Recognition of ribonuclease P protein component 1 by a nanobody

The target is ribonuclease P protein component 1 from Archaeoglobus fulgidus.

Target sequence: MRGRLQGVELIARDWIGLMVEVVESPNHSEVGIKGEVVDETQNTLKIMTEKGLKVVAKRGRTFRVWYKGKIMRIKGDLINFRPEDRIKRGLMMLKRAKGVWI

Starting nanobody, numbered sequentially along the chain: EVQLLESGGGEVQPGGSLRLSCAASGFAVSSNFMSWYRQAPGKQREWVSTIAPDGRTYYAESVKGRFTISRDNAKNTLYLQMSSLRAEDTAVYYCARLDDDDDGEDYDGQLHVWGQGTLVTVKP

Modelled complex:
Amino acid sequence: MRGRLQGVELIARDWIGLMVEVVESPNHSEVGIKGEVVDETQNTLKIMTEKGLKVVAKRGRTFRVWYKGKIMRIKGDLINFRPEDRIKRGLMMLKRAKGVWI
Amino acid sequence: EVQLLESGGGEVQPGGSLRLSCAASGFAVSSNFMSWYRQAPGKQREWVSTIAPDGRTYYAESVKGRFTISRDNAKNTLYLQMSSLRAEDTAVYYCARLDDDDDGEDYDGQLHVWGQGTLVTVKP
Repeated sequence: MRGRLQGVELIARDWIGLMVEVVESPNHSEVGIKGEVVDETQNTLKIMTEKGLKVVAKRGRTFRVWYKGKIMRIKGDLINFRPEDRIKRGLMMLKRAKGVWI
Repeated sequence: EVQLLESGGGEVQPGGSLRLSCAASGFAVSSNFMSWYRQAPGKQREWVSTIAPDGRTYYAESVKGRFTISRDNAKNTLYLQMSSLRAEDTAVYYCARLDDDDDGEDYDGQLHVWGQGTLVTVKP
């Protein structure tokens, strides 16, 4: 359970302002791209790195994300949605995580 | 038609200053991620600086504190103010617009619209 709610929060929000690193990709040359997310579309992240602006697709990638003092691995397929759909998906996941039964 | 035209290059002494300009046509500079890159002879093109549509600026570590990117939206022009120039800054400088293609999941590299470049030479 530790870190699970923070993972749900990441799926429910855009990543603008977050530090990320590409750790898995079908394009091996993308592995190690690290920097601040400066823009996000449905299908891509724009990452500002020490070597300049990089555009990385979300689908098929895995990202290391620095969030609230922790480092998390998130599959890009989980965020390959429009912002409004991610909010809805994140709220559904939060309901499941906070579910209470009698 | 989209065009980028750099100017302002030249020869300068170490410690000197230059301002590069990039006149843009066919699109609004203010609506795009705009960058400066440079390429020294025999080396790969390297990133120098970027300005985002919201005006936030970013710099390579090697130029931070010495170079300033800016724009004039009325003139549709991007600038690079270079100060404290060093021999290692000698290069052809390119203005670039990020070509934002968001229709696919397989971005295979950096797609930019490039200018023709302007040469900056810092004399020994």

All structures and binding effects described here are computed, not measured.

The first step is L111R in the binder's CDR3, where the leucine has no lasting contact with the target. Predicted affinity rises slightly, and the variant becomes the baseline, the design on which further substitutions are made. The arginine finds no steady partner either, so contacts do not explain the gain.

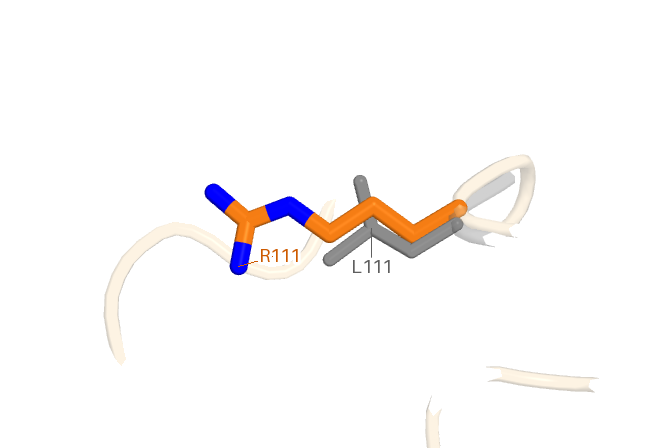
L111R, with the old side chain gray and the new one orange; target residues, blue in close-ups, are too distant to appear here. In every panel, a dashed line is a polar contact in that particular model; the text goes by what most predictions agree on, which may be fewer bonds.

Q110E alters a CDR3 glutamine that rests against target K54. Predicted affinity is essentially unchanged, and the baseline stands. The glutamate forms a salt bridge with K54, and binder E105 and Y107 gain contacts. Exposed ion pairs often barely repay the cost of shedding water, which may apply here.

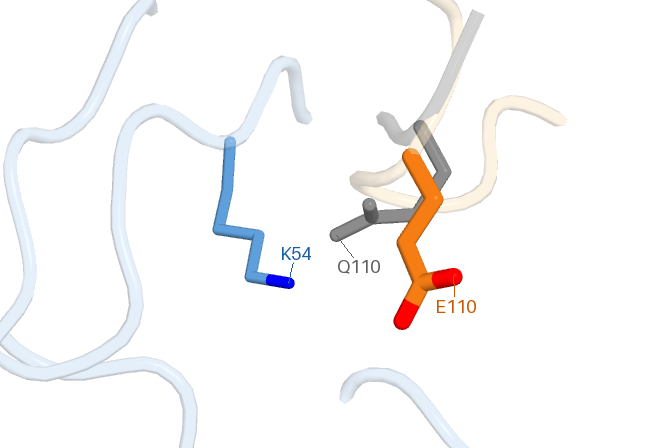
Q110E beside target K54.

Q110D replaces the same glutamine, next to target K54, with a shorter acid. Predicted binding again holds level, and the glutamine stays. The aspartate both touches K54 and pairs with its charge, suggesting that this bridge is worth little at either side-chain length.

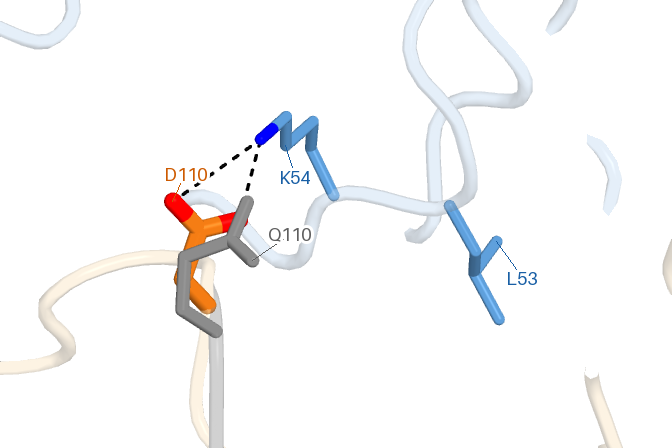
Q110D with target L53 and K54.

N32Y + D54N changes residues in CDR1 and CDR2 that make no regular contact with the target. The pair leaves predicted affinity about where it was and is set aside. Neither new side chain engages the target, although some CDR3 contacts shift.

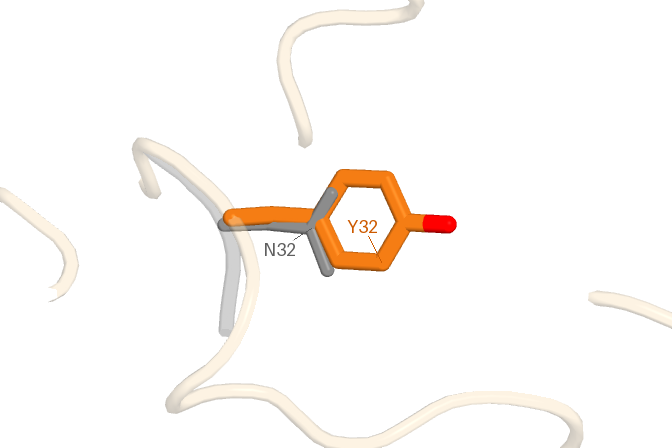
N32Y, with no target residue near enough to draw.

T50W + R56L acts on CDR2, where T50 lies against target M48 and R56 hydrogen-bonds to the backbone of target V38. Predicted affinity falls sharply, and the pair is discarded. The complex can no longer be modelled reliably, so no new contacts can be assigned. Tryptophan may be too large for the threonine's space, and leucine cannot supply the arginine's hydrogen bond, but the two effects cannot be separated.

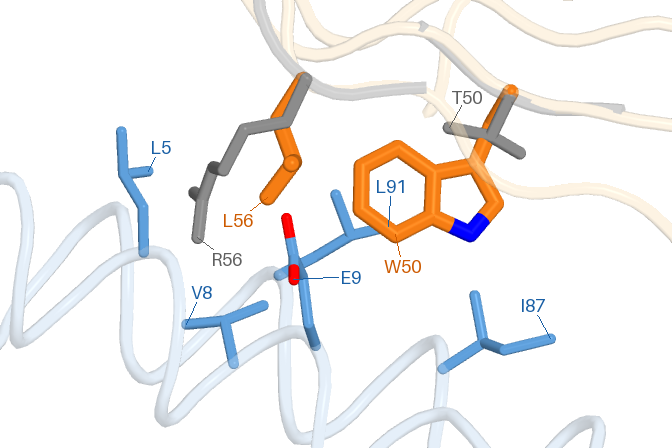
T50W + R56L, with the old binder overlaid on the new pose and target L5, V8, E9, I87 and L91 drawn.

L98W enlarges a CDR3 leucine nestled among target K46, L53 and V55. The substitution is predicted to weaken binding, so leucine remains. The tryptophan keeps those neighbors and reaches target K54, while binder Q110 loses its contact there. The bulky ring probably crowds a site that leucine already fills well.

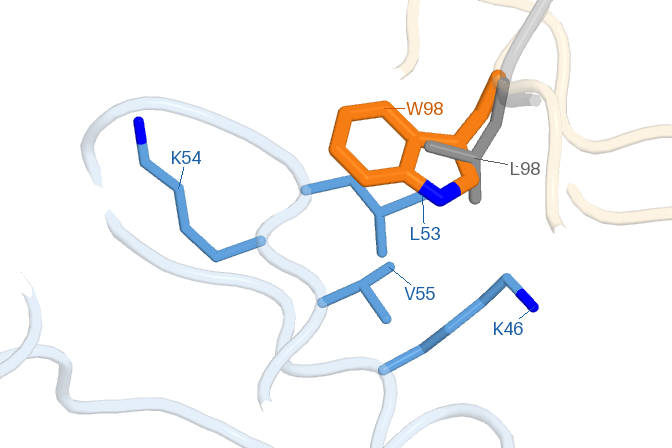
L98W among target K46, L53, K54 and V55.

The next step is D54N + G104P + D108Q. In CDR3, G104 only grazes target N43 and T44, and neither aspartate has a steady partner. Predicted affinity rises, and all three substitutions enter the baseline. The proline sits against N43, the glutamine brushes target N27, and binder Y107 leaves target V55. Proline may stiffen the loop, and removing two negative charges may help, but no single substitution can be credited.

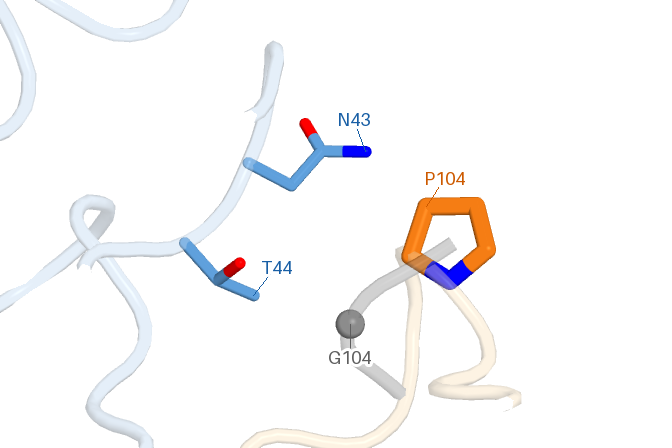
G104P with target N43 and T44.

Y58F removes the hydroxyl from a CDR2 ring lying on target V38 and M48. This is predicted to strengthen binding and is carried forward. Phenylalanine touches the same residues, so the likely explanation is that this nonpolar patch prefers a ring without a polar group to bury.

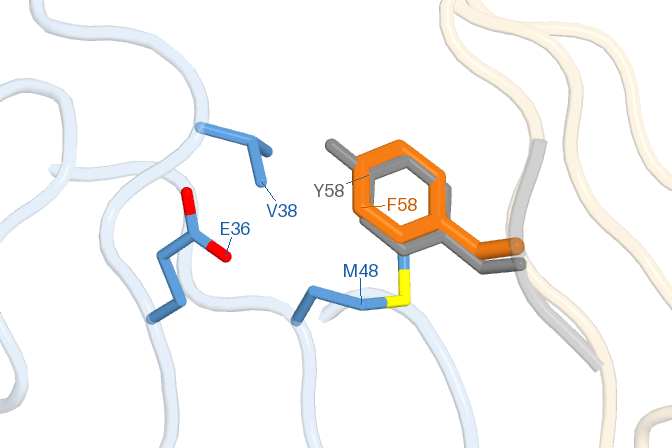
Y58F with target E36, V38 and M48.

D106L + H112W replaces two CDR3 residues that have no stable hold on the target. Predicted affinity rises, and the baseline takes both. The tryptophan covers target L53, taking over that contact from binder L98, while L106 remains unengaged. Burial of L53 is a plausible contribution, though the loss of another acid could matter as much.

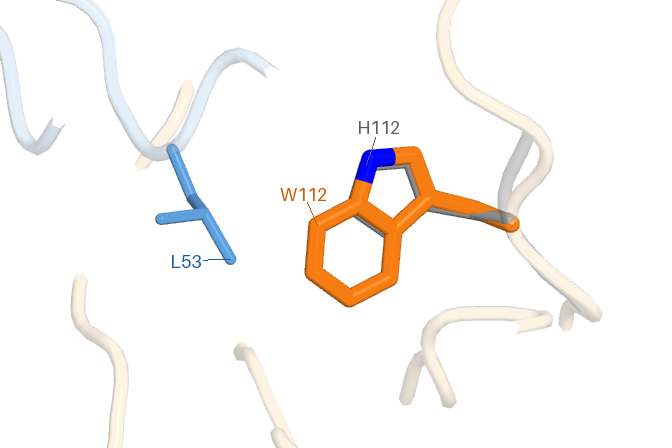
H112W beside target L53.

F33E puts an acid in place of the CDR1 ring that spans target V38, D39, K46 and L53. Predicted affinity falls, and phenylalanine is retained. The glutamate forms a salt bridge with K46, but binder D100 loses its own bridge to that lysine. The new charge also lies close to the negative D39, and the V38 contact disappears. The binder appears to trade useful packing for an ion pair it already had.

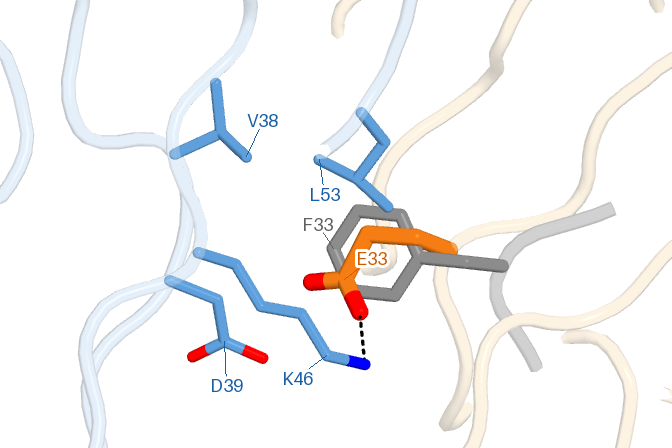
F33E among target V38, D39, K46 and L53.

In Y107S + Q110E, the outgoing tyrosine touches target V55, while the glutamine lies against target K54 and V55 and hydrogen-bonds to the L53 backbone. A slight rise in predicted affinity makes this the baseline. Neither new residue holds a contact. Instead, binder Q108 settles against K54 and bonds to the V55 backbone, and binder D102 bonds to the backbone of target Q42. The benefit may come from CDR3 rearranging.

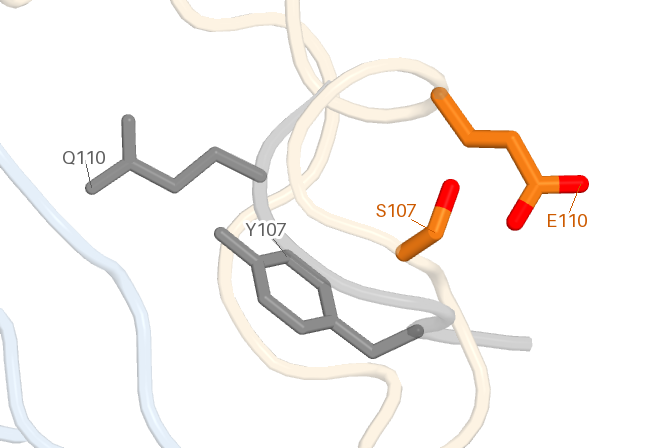
Y107S + Q110E, with the old binder overlaid on the new pose and no target residue within drawing range.

L98S + R111Q changes the leucine that contacts target K46 and V55, together with the arginine, which by now also leans on V55. The pair is predicted to weaken binding and is dropped. Serine scarcely reaches target K46 and L53, glutamine has no steady contact, and binder D102 and Q108 lose interactions as other loop residues gain them. Uncovering V55 is a likely cost, to which either substitution could contribute.

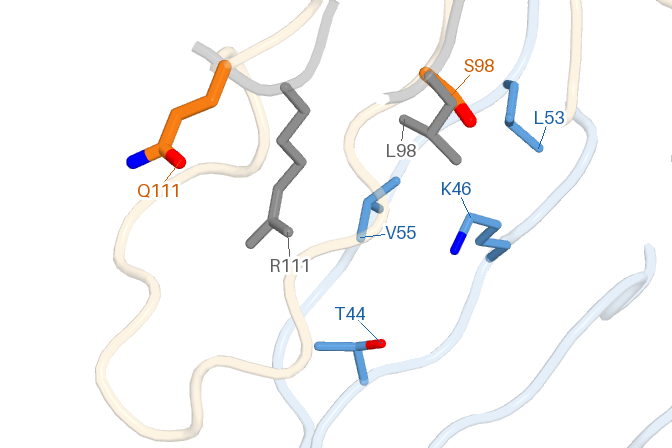
L98S + R111Q with target T44, K46, L53 and V55.

D102E + P104N alters an aspartate that hydrogen-bonds across the target's T41, Q42 and N43 loop, and the proline beside N43. Predicted affinity hardly moves, and the baseline is kept. The glutamate still bonds to T41 and N43 but gives up the backbone interactions, while the asparagine meets target A57. This region seems to accept more than one arrangement.

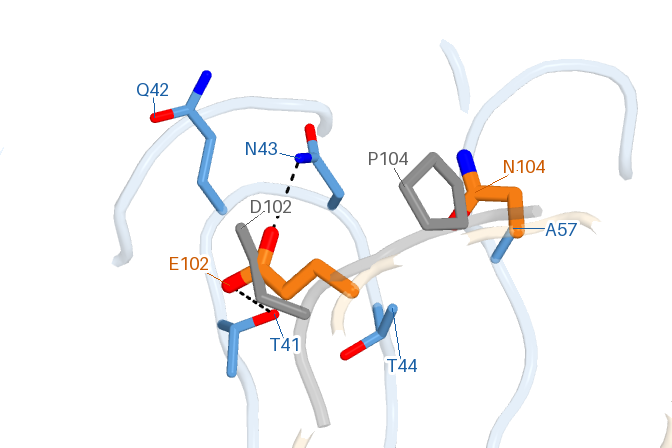
D102E + P104N with target T41, Q42, N43, T44 and A57.

W112V shrinks the side chain covering target L53. No appreciable change in binding is predicted, and tryptophan stays. Valine does not engage the target, but binder L98 returns to L53, which may compensate. The large ring thus appears dispensable.

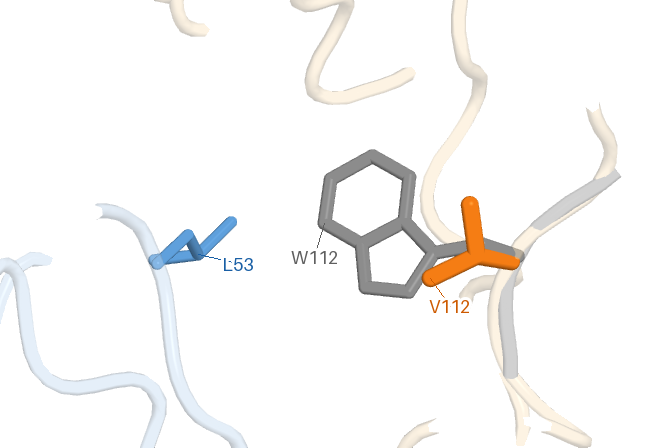
W112V beside target L53.

A28T + Q108D replaces a CDR1 alanine with no steady contact and the glutamine that touches target K54 and bonds to the V55 backbone. Predicted affinity is about the same, and neither is adopted. The threonine stays unengaged, while the aspartate preserves both interactions, suggesting that they do not specifically require glutamine.

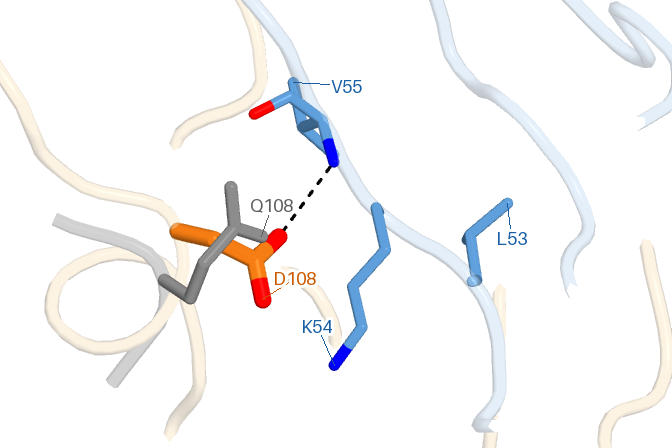
Q108D with target L53, K54 and V55.

D101S + Q108D repeats that glutamine substitution and removes a CDR3 acid that forms a salt bridge with target K46, lies near target D39 and bonds through its backbone to target T44. The predicted effect on binding is neutral, leaving the baseline in place. D108 again preserves the glutamine's contacts, while serine holds none. Relief from repulsion by D39 may offset the lost bridge, although binder D100 now approaches D39 instead.

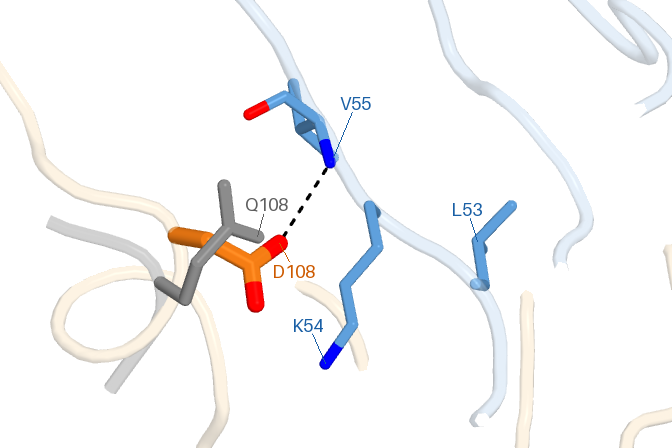
Q108D in the variant also carrying D101S, with target L53, K54 and V55.

P104K + Q108L exchanges the proline against target N43 and the glutamine at target K54 and V55. Predicted affinity stays level, so the baseline is unchanged. The lysine finds no partner, while the leucine meets target I33 and K54 without the bond to V55. Added nonpolar contact may balance the hydrogen bonds lost here and at binder D102.

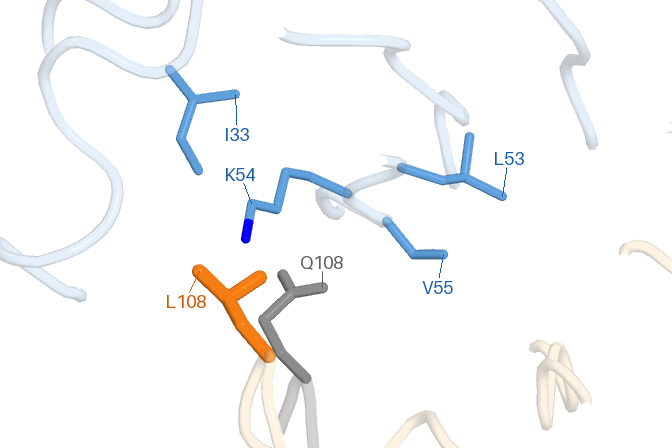
Q108L with target I33, L53, K54 and V55.

The best design carries D54N + Y58F + G104P + D106L + Y107S + D108Q + Q110E + L111R + H112W. Its predicted affinity is far above that of the starting nanobody, and its interface is modelled with confidence.

Final sequence: EVQLLESGGGEVQPGGSLRLSCAASGFAVSSNFMSWYRQAPGKQREWVSTIAPNGRTFYAESVKGRFTISRDNAKNTLYLQMSSLRAEDTAVYYCARLDDDDDPELSQGERWVWGQGTLVTVKP

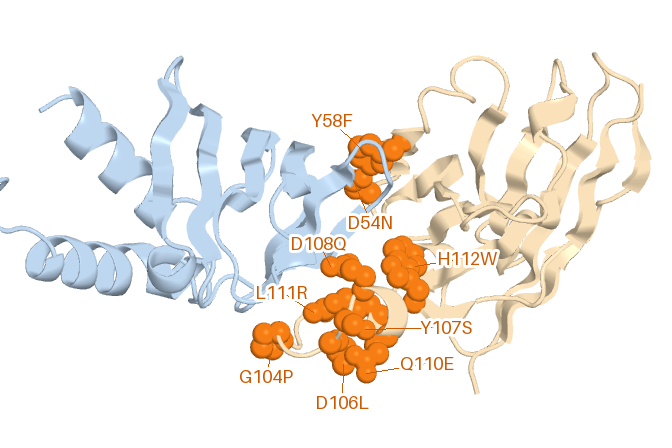
The final complex, with the target pale blue, the binder pale orange and the substituted side chains as orange spheres.

The predictions favor a binder that covers the target's V38, M48, L53 and V55 with well-fitted, largely nonpolar side chains. On the binder, this means an aromatic ring at position 33, phenylalanine over tyrosine at 58, and a medium-sized leucine at 98. Framework W47, never varied, lies across target M48 and the E50 to G52 loop. The small T50 and the basic R56, which pairs with target E36 in the final model, are best retained, although they were tested only together.

Around this core, the models place binder D101 at target K46, D102 along the target's T41 to N43 loop, and Q108 at the target's V55 backbone. These positions tolerate substitution, as do binder 104 and 112, and an added salt bridge to target K54 brings no evident predicted gain. The predictions argue against an acid at binder position 33, extra bulk at 98, and the paired substitutions T50W + R56L and L98S + R111Q, all of which alter the packed center of the interface.